Questions about an antibody against the small ribosomal subunit protein uS17

The target is the small ribosomal subunit protein uS17 from Candidatus Giovannonibacteria.

Target sequence: MEKNKRPKIFRGKVASDRMTKTRVILIERYKKVPKYGKYIKISKKVKAHDEEGKYREGDRVEIQEVSPMSRDKRWKIIRLIERPLVADEVLTVTAEVPARGEEKA

Starting antibody, heavy and light chains, each numbered sequentially from its first residue: VH: QVQLVQSGGGVVQPRRSLRLSCAASGFFFDEKDMHWVRQAPGKGLEWVAVIKRFGGETYYADSVKGRFTVSRDNSKNTLYLQMNSLRAEDTSVYYCARSADRLKSSSDYGYILDTWGQGTLVTVSS VL: QPVLTQPPSASGSPGQRVTISCSGSSSNIGSNKVNWYQQLPGTAPKLLIYSNSRRPSGVPDRFSGSKSGTSASLAISGLQSEDEAVYYCAASDKSRNYEPVFGGGTKLTVL

Folding the sequences together gives this model.
């Protein structure tokens, strides 16, 4: 059986579309905190290539790892998953998602 | 191409159980809070339950608390509503709905139900 | 009994402007943002207005929303026959642990 040679594909959302052929992509993961069962949000921004400049802030996309195109650009956008109908408000990146936004005592 | 496709409705006797399913596609299901909202025949909308993204904290309307259980299977992109001890007043069209991403501020805790399933009729009759 | 109060019906002729009111309390509309849903006959509700006055992509700008105090209003200008539907207001209610509460719905008839 061959070793895994496939390019890595991640999901993310376009955080910035101000550049011509580059999009800043927010990759979010959620990690369960041991013992307490709560999740924390871990996020990272990467630069991804958008050859046609067609992806916009707020788009949910898949990105594929590629050979570096510049010092910081090692990804390309390969697919639009969703362009949401409701605009996101900017989330300040945090290490934590509180358990109580809507609570029932 | 966001879709919520519902199944599992039908006619059931009082005190019996029924499980509704809501299959999601076209978005990152595990990142979204998911809701059930019902509508009795000829009546308005009534919120039933929410299951939060990821770890899945649940909240229920008082009218169903203790009888209904909302759950999700993120590996199958499917939302469920287990309805136990059914009563005639539970007769409704049940909708699943996706809420938009949570707003940043606590003063903005309004759920925005931006995508709805087609509805599933549950009739509880003796 | 719906938590938010809406008139049960409204009407207007094509091309006219109609408004639909929604009255709540300090624990819901007074503290939280208002959303509006349109339910065409025989269909599921659809998000029409969110966060008091914002339109989702694809909703025409003849639909507008506003909020003042504990009340909200949906306005529909340039009324068209396809606007015939039931309209619901909604908000989270902090006295109910922020669960969503709905109005009773307003059936809009286009004359």
């Amino acid at each position: 059986m061959e070793k895994n040679k496939r390019p890595k594909i991640f999901r993310g959302k376009v955080a910035s579309d101000r550049m011509t052929k580059t999009r800043v992509i927010l990759i979010e993961r959620y990690k369960k905190v041991p013992k307490y069962g709560k999740y924390i949000k871990i996020s990272k921004k990467v630069k991804a290539h958008d050859e046609e400049g067609k992806y916009r802030e707020g788009d949910r996309v898949e990105i594929q790892e590629v050979s570096p195109m510049s010092r910081d650009k090692r990804w390309k956008i390969i697919r639009l998953i969703e362009r949401p109908l409701v605009a996101d408000e900017v989330l300040t990146v945090t290490a934590e998602v509180p358990a109580r936004g809507e609570e029932k005592a | 191409q966001v879709q919520l496709v519902q199944s599992g409705g039908g006619v059931v006797q009082p005190r019996r159980s029924l499980r509704l399913s809501c299959a999601a596609s076209g978005f990152f299901f595990d990142e979204k809070d998911m809701h059930w909202v019902r509508q009795a025949p000829g009546k308005g909308l009534e919120w039933v339950a929410v299951i939060k993204r990821f770890g899945g904290e649940t909240y229920y309307a008082d009218s169903v608390k203790g009888r209904f259980t909302v759950s999700r299977d993120n590996s199958k992109n499917t939302l469920y509503l287990q309805m136990n001890s059914l009563r005639a007043e539970d007769t409704s069209v049940y909708y699943c709905a996706r809420s938009a991403d949570r707003l940043k501020s606590s003063s903005d805790y309004g759920y925005i139900l931006d995508t709805w399933g087609q509805g599933t009729l549950v009739t509880v009759s003796s | 009994q719906p938590v938010l109060t809406q008139p049960p019906s409204a009407s207007g002729s094509p091309g006219q402007r109609v408004t639909i009111s929604c009255s709540g309390s300090s624990s819901n509309i007074g503290s939280n943002k208002v959303n509006w849903y349109q339910q065409l006959p025989g269909t599921a509700p659809k998000l029409l207005i969110y966060s008091n006055s914002r339109r989702p992509s694809g909703v025409p700008d003849r639909f507008s929303g506003s909020k003042s105090g504990t009340s909200a209003s949906l306005a529909i200008s340039g009324l068209q026959s396809e606007d015939e539907a039931v309209y619901y207001c909604a908000a989270s209610d902090k006295s109910r642990n922020y669960e969503p509460v709905f109005g009773g719905g307003t059936k809009l008839t286009v004359l």

The structures and the binding outcomes described here are all computed rather than measured; they are plausible, but they remain predictions.

I wonder if you could help me understand the effect of heavy E31W on how well the antibody recognises the target. Heavy Glu31 sits in CDR-H1, where it forms a salt bridge with the target's Arg11. Recognition is predicted to improve, and the edit is carried forward. Trp31 gives up the salt bridge but packs against the target's Arg11, Glu28 and Tyr30, while heavy Ile112 loses its packing on the target's Val86. The likely reason is size: a broad aromatic side chain can cover more of this surface than glutamate does.

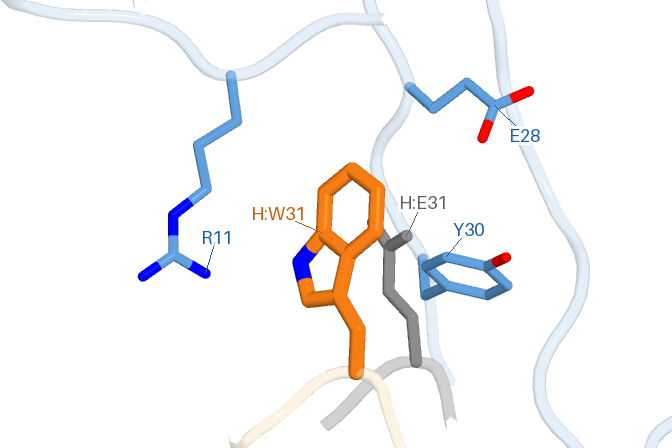
Close-up of heavy E31W, with the old side chain in grey, the new one in orange and the target's Arg11, Glu28 and Tyr30 in blue. Throughout, dashed lines are the polar contacts of just the one model drawn; some don't hold up in repeat predictions, and the text doesn't count them.

Would heavy Y109R be a gain or a loss for binding to the target? Heavy Tyr109 is in CDR-H3, and in the best design so far it packs on the target's Pro98. Neither one, according to the prediction, so the edit is not kept. Arg109 makes no lasting contact with the target. Since losing the Pro98 contact costs so little, that contact probably adds little to the modelled binding.

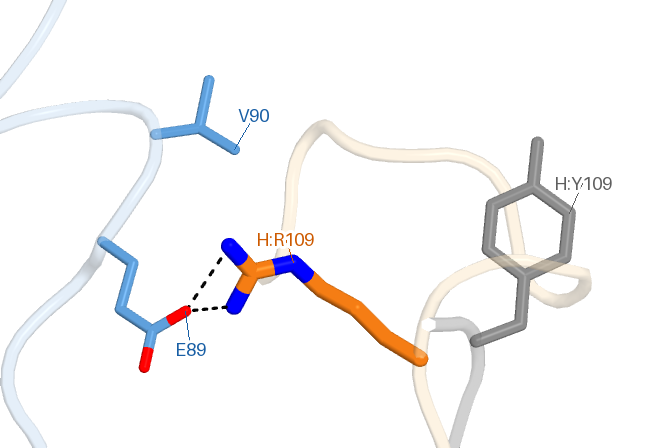
Close-up of heavy Y109R, with the old binder laid onto the new pose and the target's Glu89 and Val90 shown.

Does heavy Y59L strengthen the binding of the antibody to the target? Heavy Tyr59, in CDR-H2, reaches the tail end of the target chain. It packed on Glu102 and Glu103 in the starting model and packs on Ala99 and Arg100 in the best design so far. No, binding is predicted to stay about the same, and Tyr59 remains. Leu59 has no steady partner on the target. The inference is that this tail contact, which already differs between models, matters little to the predicted outcome.

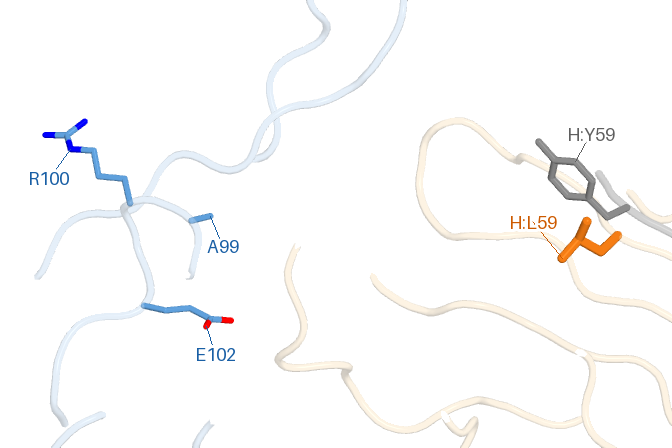
Close-up of heavy Y59L, with the target's Ala99, Arg100 and Glu102.

Does light R96H favour binding or disfavour it? Light Arg96 belongs to CDR-L3 and has no steady contact with the target. Neither, it seems from the prediction, and the best design so far is unchanged. His96 finds no steady contact either. With both side chains away from the target, a change here has little direct way to affect the interface.

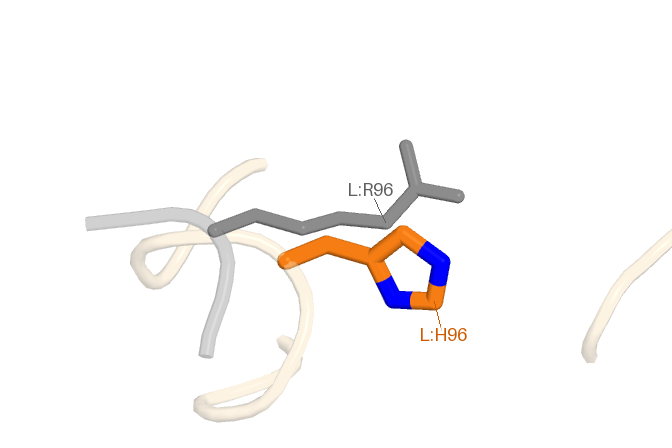
Close-up of light R96H, where no target residue is close enough to be drawn.

What does heavy F28P do to the antibody's recognition of the target? Heavy Phe28 is in CDR-H1 and packs on the target's Arg11, Arg60 and Ile81. Recognition is predicted to suffer badly, so the edit is dropped. The model no longer settles on a placement that can be trusted, which leaves no reliable contacts to describe for Pro28. A likely reason is the loss of the aromatic ring, because proline is much smaller and offers less surface for packing.

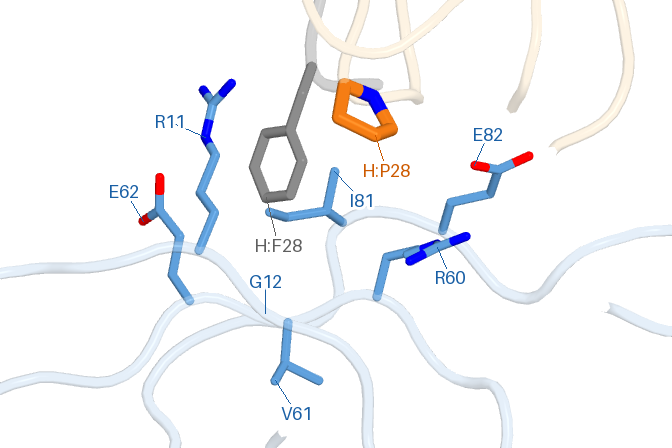
Close-up of heavy F28P, with the target's Arg11, Gly12, Arg60, Val61, Glu62, Ile81 and Glu82.

Would heavy F28W, at the same CDR-H1 position, be a gain or a loss? The residue being replaced is again Phe28, packed on the target's Arg11, Arg60 and Ile81. A gain, by prediction, and Trp28 joins Trp31 in the best design so far. Trp28 keeps all three of those contacts and adds packing on Gly12. The larger aromatic side chain probably fills this part of the surface more completely.

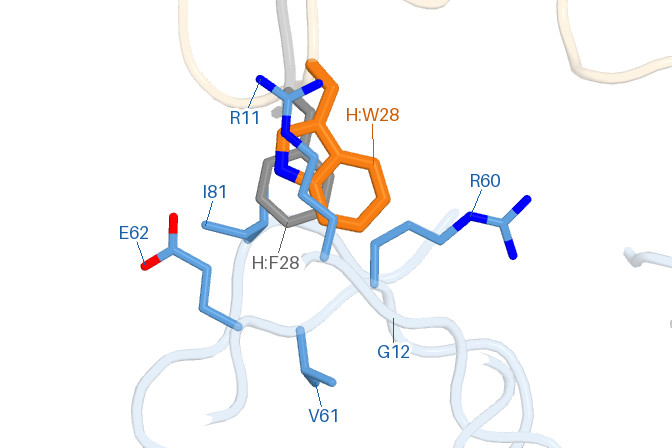
Close-up of heavy F28W, with the target's Arg11, Gly12, Arg60, Val61, Glu62 and Ile81.

Does light N32G strengthen the binding of the antibody to the target? Light Asn32 lies in CDR-L1 and has no steady contact with the target. No, the predicted binding stays about the same, and Asn32 is retained. Gly32 makes no steady contact either. The simplest inference is that the asparagine side chain was contributing little directly, so its removal is barely felt.

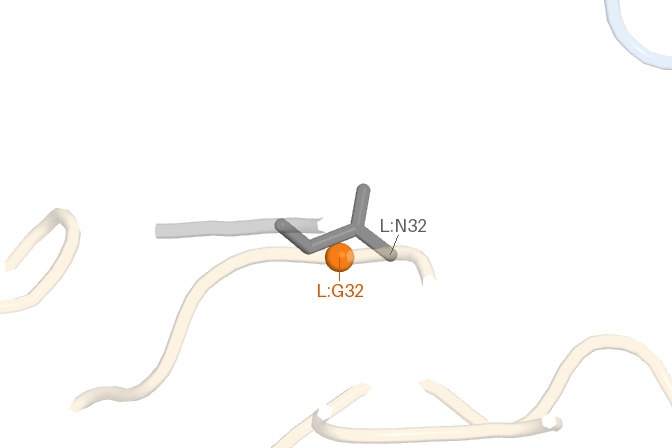
Close-up of light N32G, where no target residue is close enough to be drawn.

Does light Y50I favour binding or disfavour it? Light Tyr50 is a framework residue that packs on the target's Val86, and its side chain hydrogen-bonds to the backbone of the target's Ala87. The edit disfavours binding, and the predicted loss is large, so Tyr50 stays. The model gives no dependable pose for the Ile50 version. Isoleucine is greasy enough to sit near a valine, but its side chain cannot form a hydrogen bond, and that may be part of the cost.

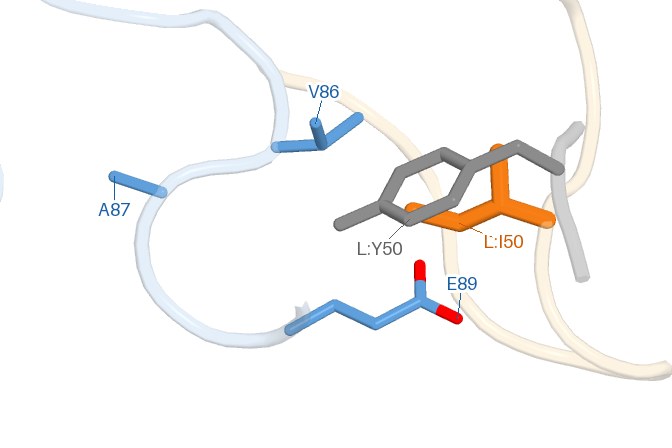
Close-up of light Y50I, with the target's Val86, Ala87 and Glu89.

I wonder what the pair heavy F27L + Y59R does to recognition. Heavy Phe27, in CDR-H1, only grazes the target's Ile81 and Glu82, and heavy Tyr59, in CDR-H2, has no steady contact in the best design so far. Recognition is predicted to suffer greatly, and neither edit is kept. Leu27 still only grazes the same two residues, and Arg59 finds no partner. Elsewhere, Asp30 loses its salt bridge with the target's Arg11, and Trp31 loses its packing on that same arginine. New packing by Trp28 on Lys13 and by heavy Lys104 on Glu89 does not make up for this, and heavy Lys32 now lies near the like-charged Arg60. The disturbed contacts around Arg11 may explain the drop, but the two edits came together, so the blame cannot be divided.

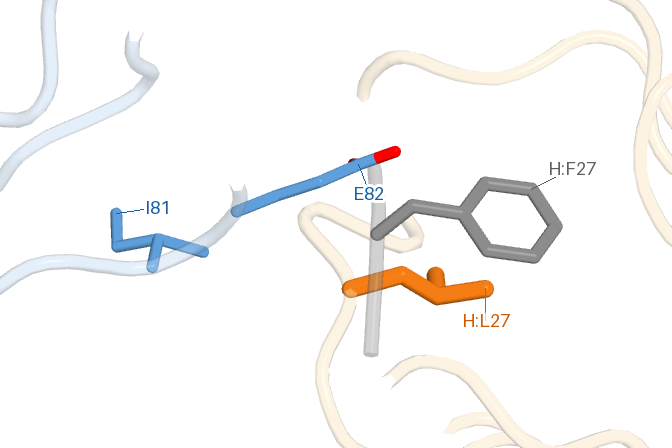
Close-up of heavy F27L, with the target's Ile81 and Glu82.

Would heavy K32R + light S51N be a gain or a loss for binding to the target? Heavy Lys32 is in CDR-H1 and light Ser51 in CDR-L2, and neither has a steady contact in the best design so far. A gain, the prediction says, and both edits are carried forward. Arg32 forms a salt bridge with the target's Glu82, although it also lies near the like-charged Arg60. Asn51 still touches nothing steadily, and Trp28 now packs on Val61 as well. The new pairing of opposite charges is a plausible reason, but neither edit was tried alone.

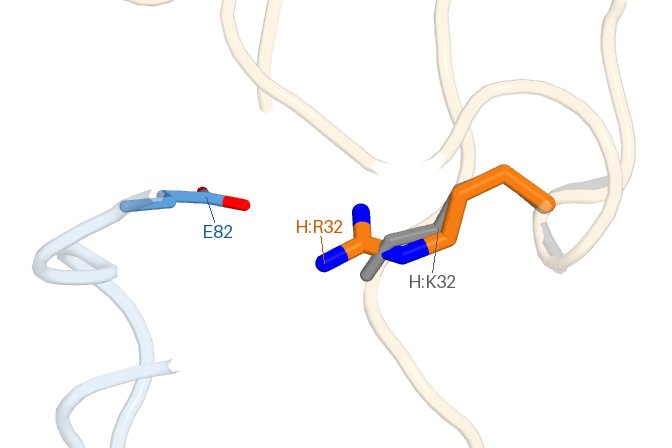
Close-up of heavy K32R, with the target's Glu82.

Does heavy E57D strengthen the antibody's binding? Heavy Glu57 is in CDR-H2 and has no steady contact with the target. No, binding is predicted to stay about the same, and Glu57 remains. Asp57 makes no steady contact either. Around it, heavy Lys104 gains packing on the target's Leu91, light Lys33 gains a salt bridge with Glu89, and heavy Arg32 moves away from Arg60. These look like improvements, yet the predicted outcome does not follow them, and the contacts do not explain why.

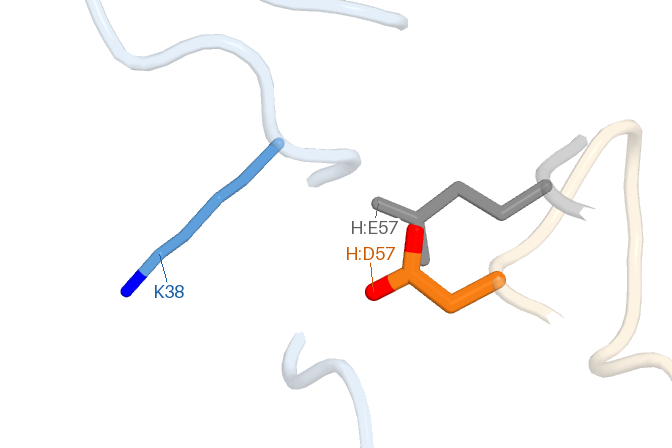
Close-up of heavy E57D, with the target's Lys38.

Does heavy R32N + light Y50M favour binding or disfavour it? In the best design so far, heavy Arg32 pairs with the target's Glu82 and lies near Arg60, while light Tyr50 packs on Val86 and hydrogen-bonds to the backbone of Ala87. The pair is predicted to disfavour binding strongly, and it is rejected. Asn32 has no steady contact, and Met50 keeps the packing on Val86 but not the hydrogen bond. Heavy Ala100 and Leu103 also lose their packing on Val86 and Glu89, though light Lys33 gains a salt bridge with Glu89. Losing both a charge pair and a hydrogen bond probably hurts, but their shares cannot be separated.

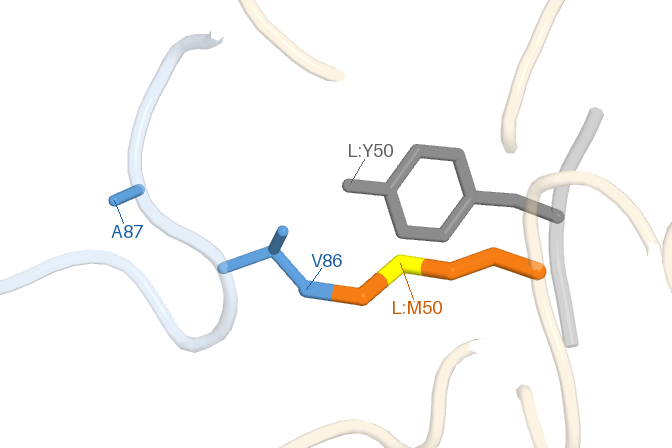
Close-up of light Y50M, with the target's Val86 and Ala87.

What happens to recognition with heavy W28F, which puts back the original CDR-H1 residue? Trp28 packs on the target's Arg11, Arg60, Val61 and Ile81. Recognition is predicted to suffer, so Trp28 stays. Phe28 still packs on Arg11, Arg60 and Ile81, and touches Glu62 in place of Val61. Heavy Asp101 also loses a salt bridge with the target's Lys13. The smaller ring probably fills the site less well, in keeping with the earlier comparison of these two residues.

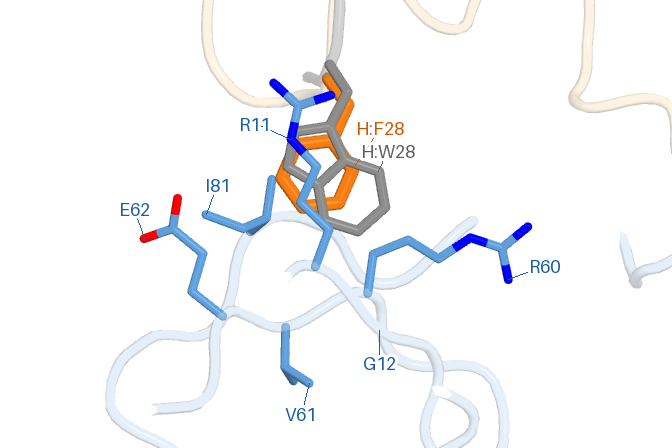
Close-up of heavy W28F, with the target's Arg11, Gly12, Arg60, Val61, Glu62 and Ile81.

Would light P56M be a gain or a loss for binding to the target? Light Pro56 is in CDR-L2 and packs on the target's Leu85. A loss, and a large one by prediction, so the proline is kept. The Met56 version has no pose firm enough to read contacts from. Methionine is also nonpolar, so a loss of greasy character is an unlikely cause; its greater flexibility may be one.

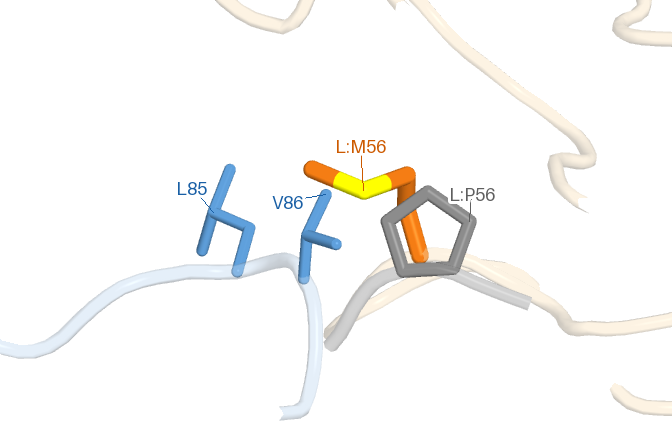
Close-up of light P56M, with the variant laid onto the earlier design's pose and the target's Leu85 and Val86 shown.

Does heavy L113F + light N32G strengthen the binding? Heavy Leu113, in CDR-H3, and light Asn32, in CDR-L1, both lack steady contacts with the target. No, the predicted binding stays about the same, and neither edit is adopted. Phe113 and Gly32 make no steady contacts either. Heavy Arg32 is no longer close to Arg60, and heavy Leu103 loses its packing on Glu89. A larger ring at 113 probably brings little when it does not reach the target.

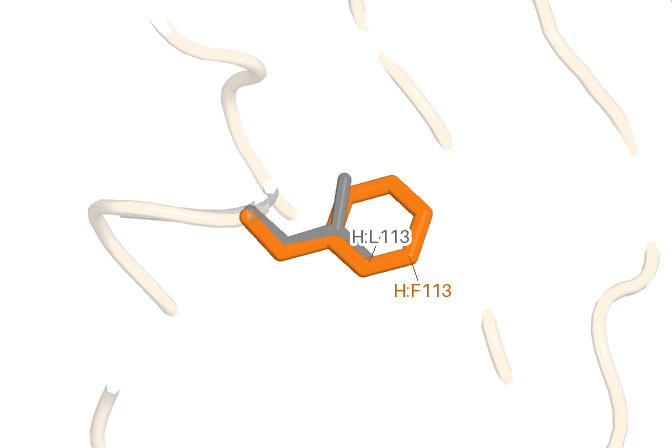
Close-up of heavy L113F, with the old binder laid onto the new pose and no target residue close enough to be drawn.

Does heavy W31E, which restores the original CDR-H1 residue, favour binding or disfavour it? Trp31 packs on the target's Arg11, Glu28 and Tyr30. The edit is predicted to disfavour binding, and Trp31 stays. Glu31 regains the salt bridge with Arg11 and packs on it, but it now sits near the like-charged Glu28 and no longer packs on Tyr30. Heavy Arg53 also loses a hydrogen bond to Tyr30, while Trp28 gains packing on Lys13. One salt bridge probably does not repay the lost aromatic coverage.

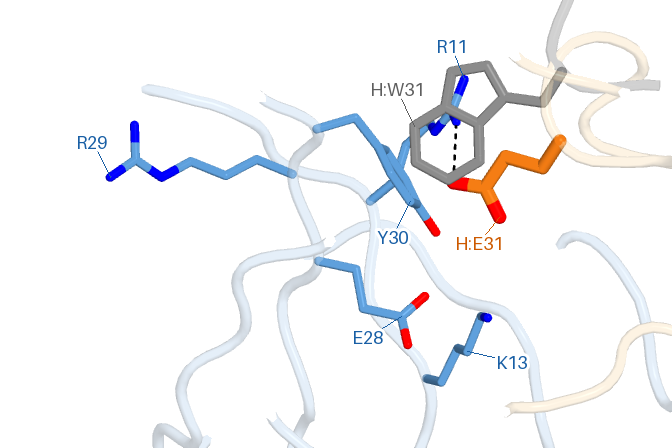
Close-up of heavy W31E, with the target's Arg11, Lys13, Glu28, Arg29 and Tyr30.

Which design is the overall best? It is the one reached with heavy K32R + light S51N, which also carries heavy E31W and F28W. Its predicted binding is far better than that of the starting antibody.

Best design, heavy and light chains: VH: QVQLVQSGGGVVQPRRSLRLSCAASGFWFDWRDMHWVRQAPGKGLEWVAVIKRFGGETYYADSVKGRFTVSRDNSKNTLYLQMNSLRAEDTSVYYCARSADRLKSSSDYGYILDTWGQGTLVTVSS VL: QPVLTQPPSASGSPGQRVTISCSGSSSNIGSNKVNWYQQLPGTAPKLLIYNNSRRPSGVPDRFSGSKSGTSASLAISGLQSEDEAVYYCAASDKSRNYEPVFGGGTKLTVL

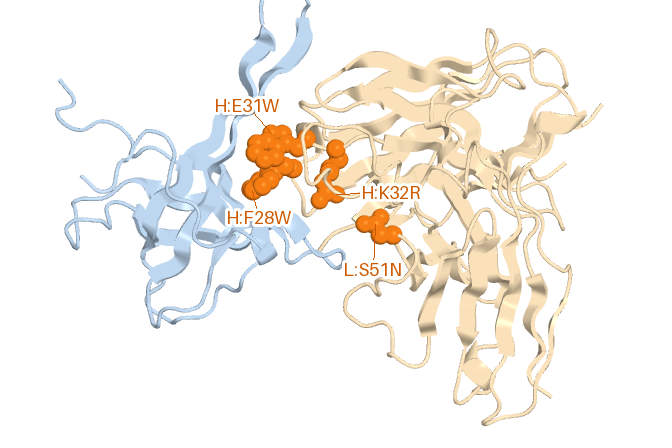
The whole final complex, with the target in pale blue, the binder in pale orange and the side chains that differ from the start as orange spheres.

What, then, does this target want from a binder? The predictions favour large aromatic side chains in CDR-H1. At heavy 28, tryptophan does better than phenylalanine in both comparisons, and proline does far worse. At heavy 31, tryptophan does better than glutamate in both directions, even though glutamate can pair with Arg11. At heavy 32, arginine looks useful opposite Glu82, but each test there came with a light-chain edit, so this lesson is tentative.

On the light chain, the predictions favour keeping Tyr50, which combines packing on Val86 with a hydrogen bond to the backbone of Ala87. Isoleucine alone is costly there, and methionine was tried only alongside heavy R32N. They also favour keeping Pro56 against Leu85 rather than using methionine. The pair heavy F27L + Y59R is best avoided, though which half does the harm is unknown.

Other positions seem forgiving of the edits tried: heavy Y109R, Y59L and E57D, and light R96H and N32G, each leave the prediction about the same. Heavy Asp30, Phe54, Arg98 and Asp101 also contact the target in the best design, but they were never varied, so their importance remains open.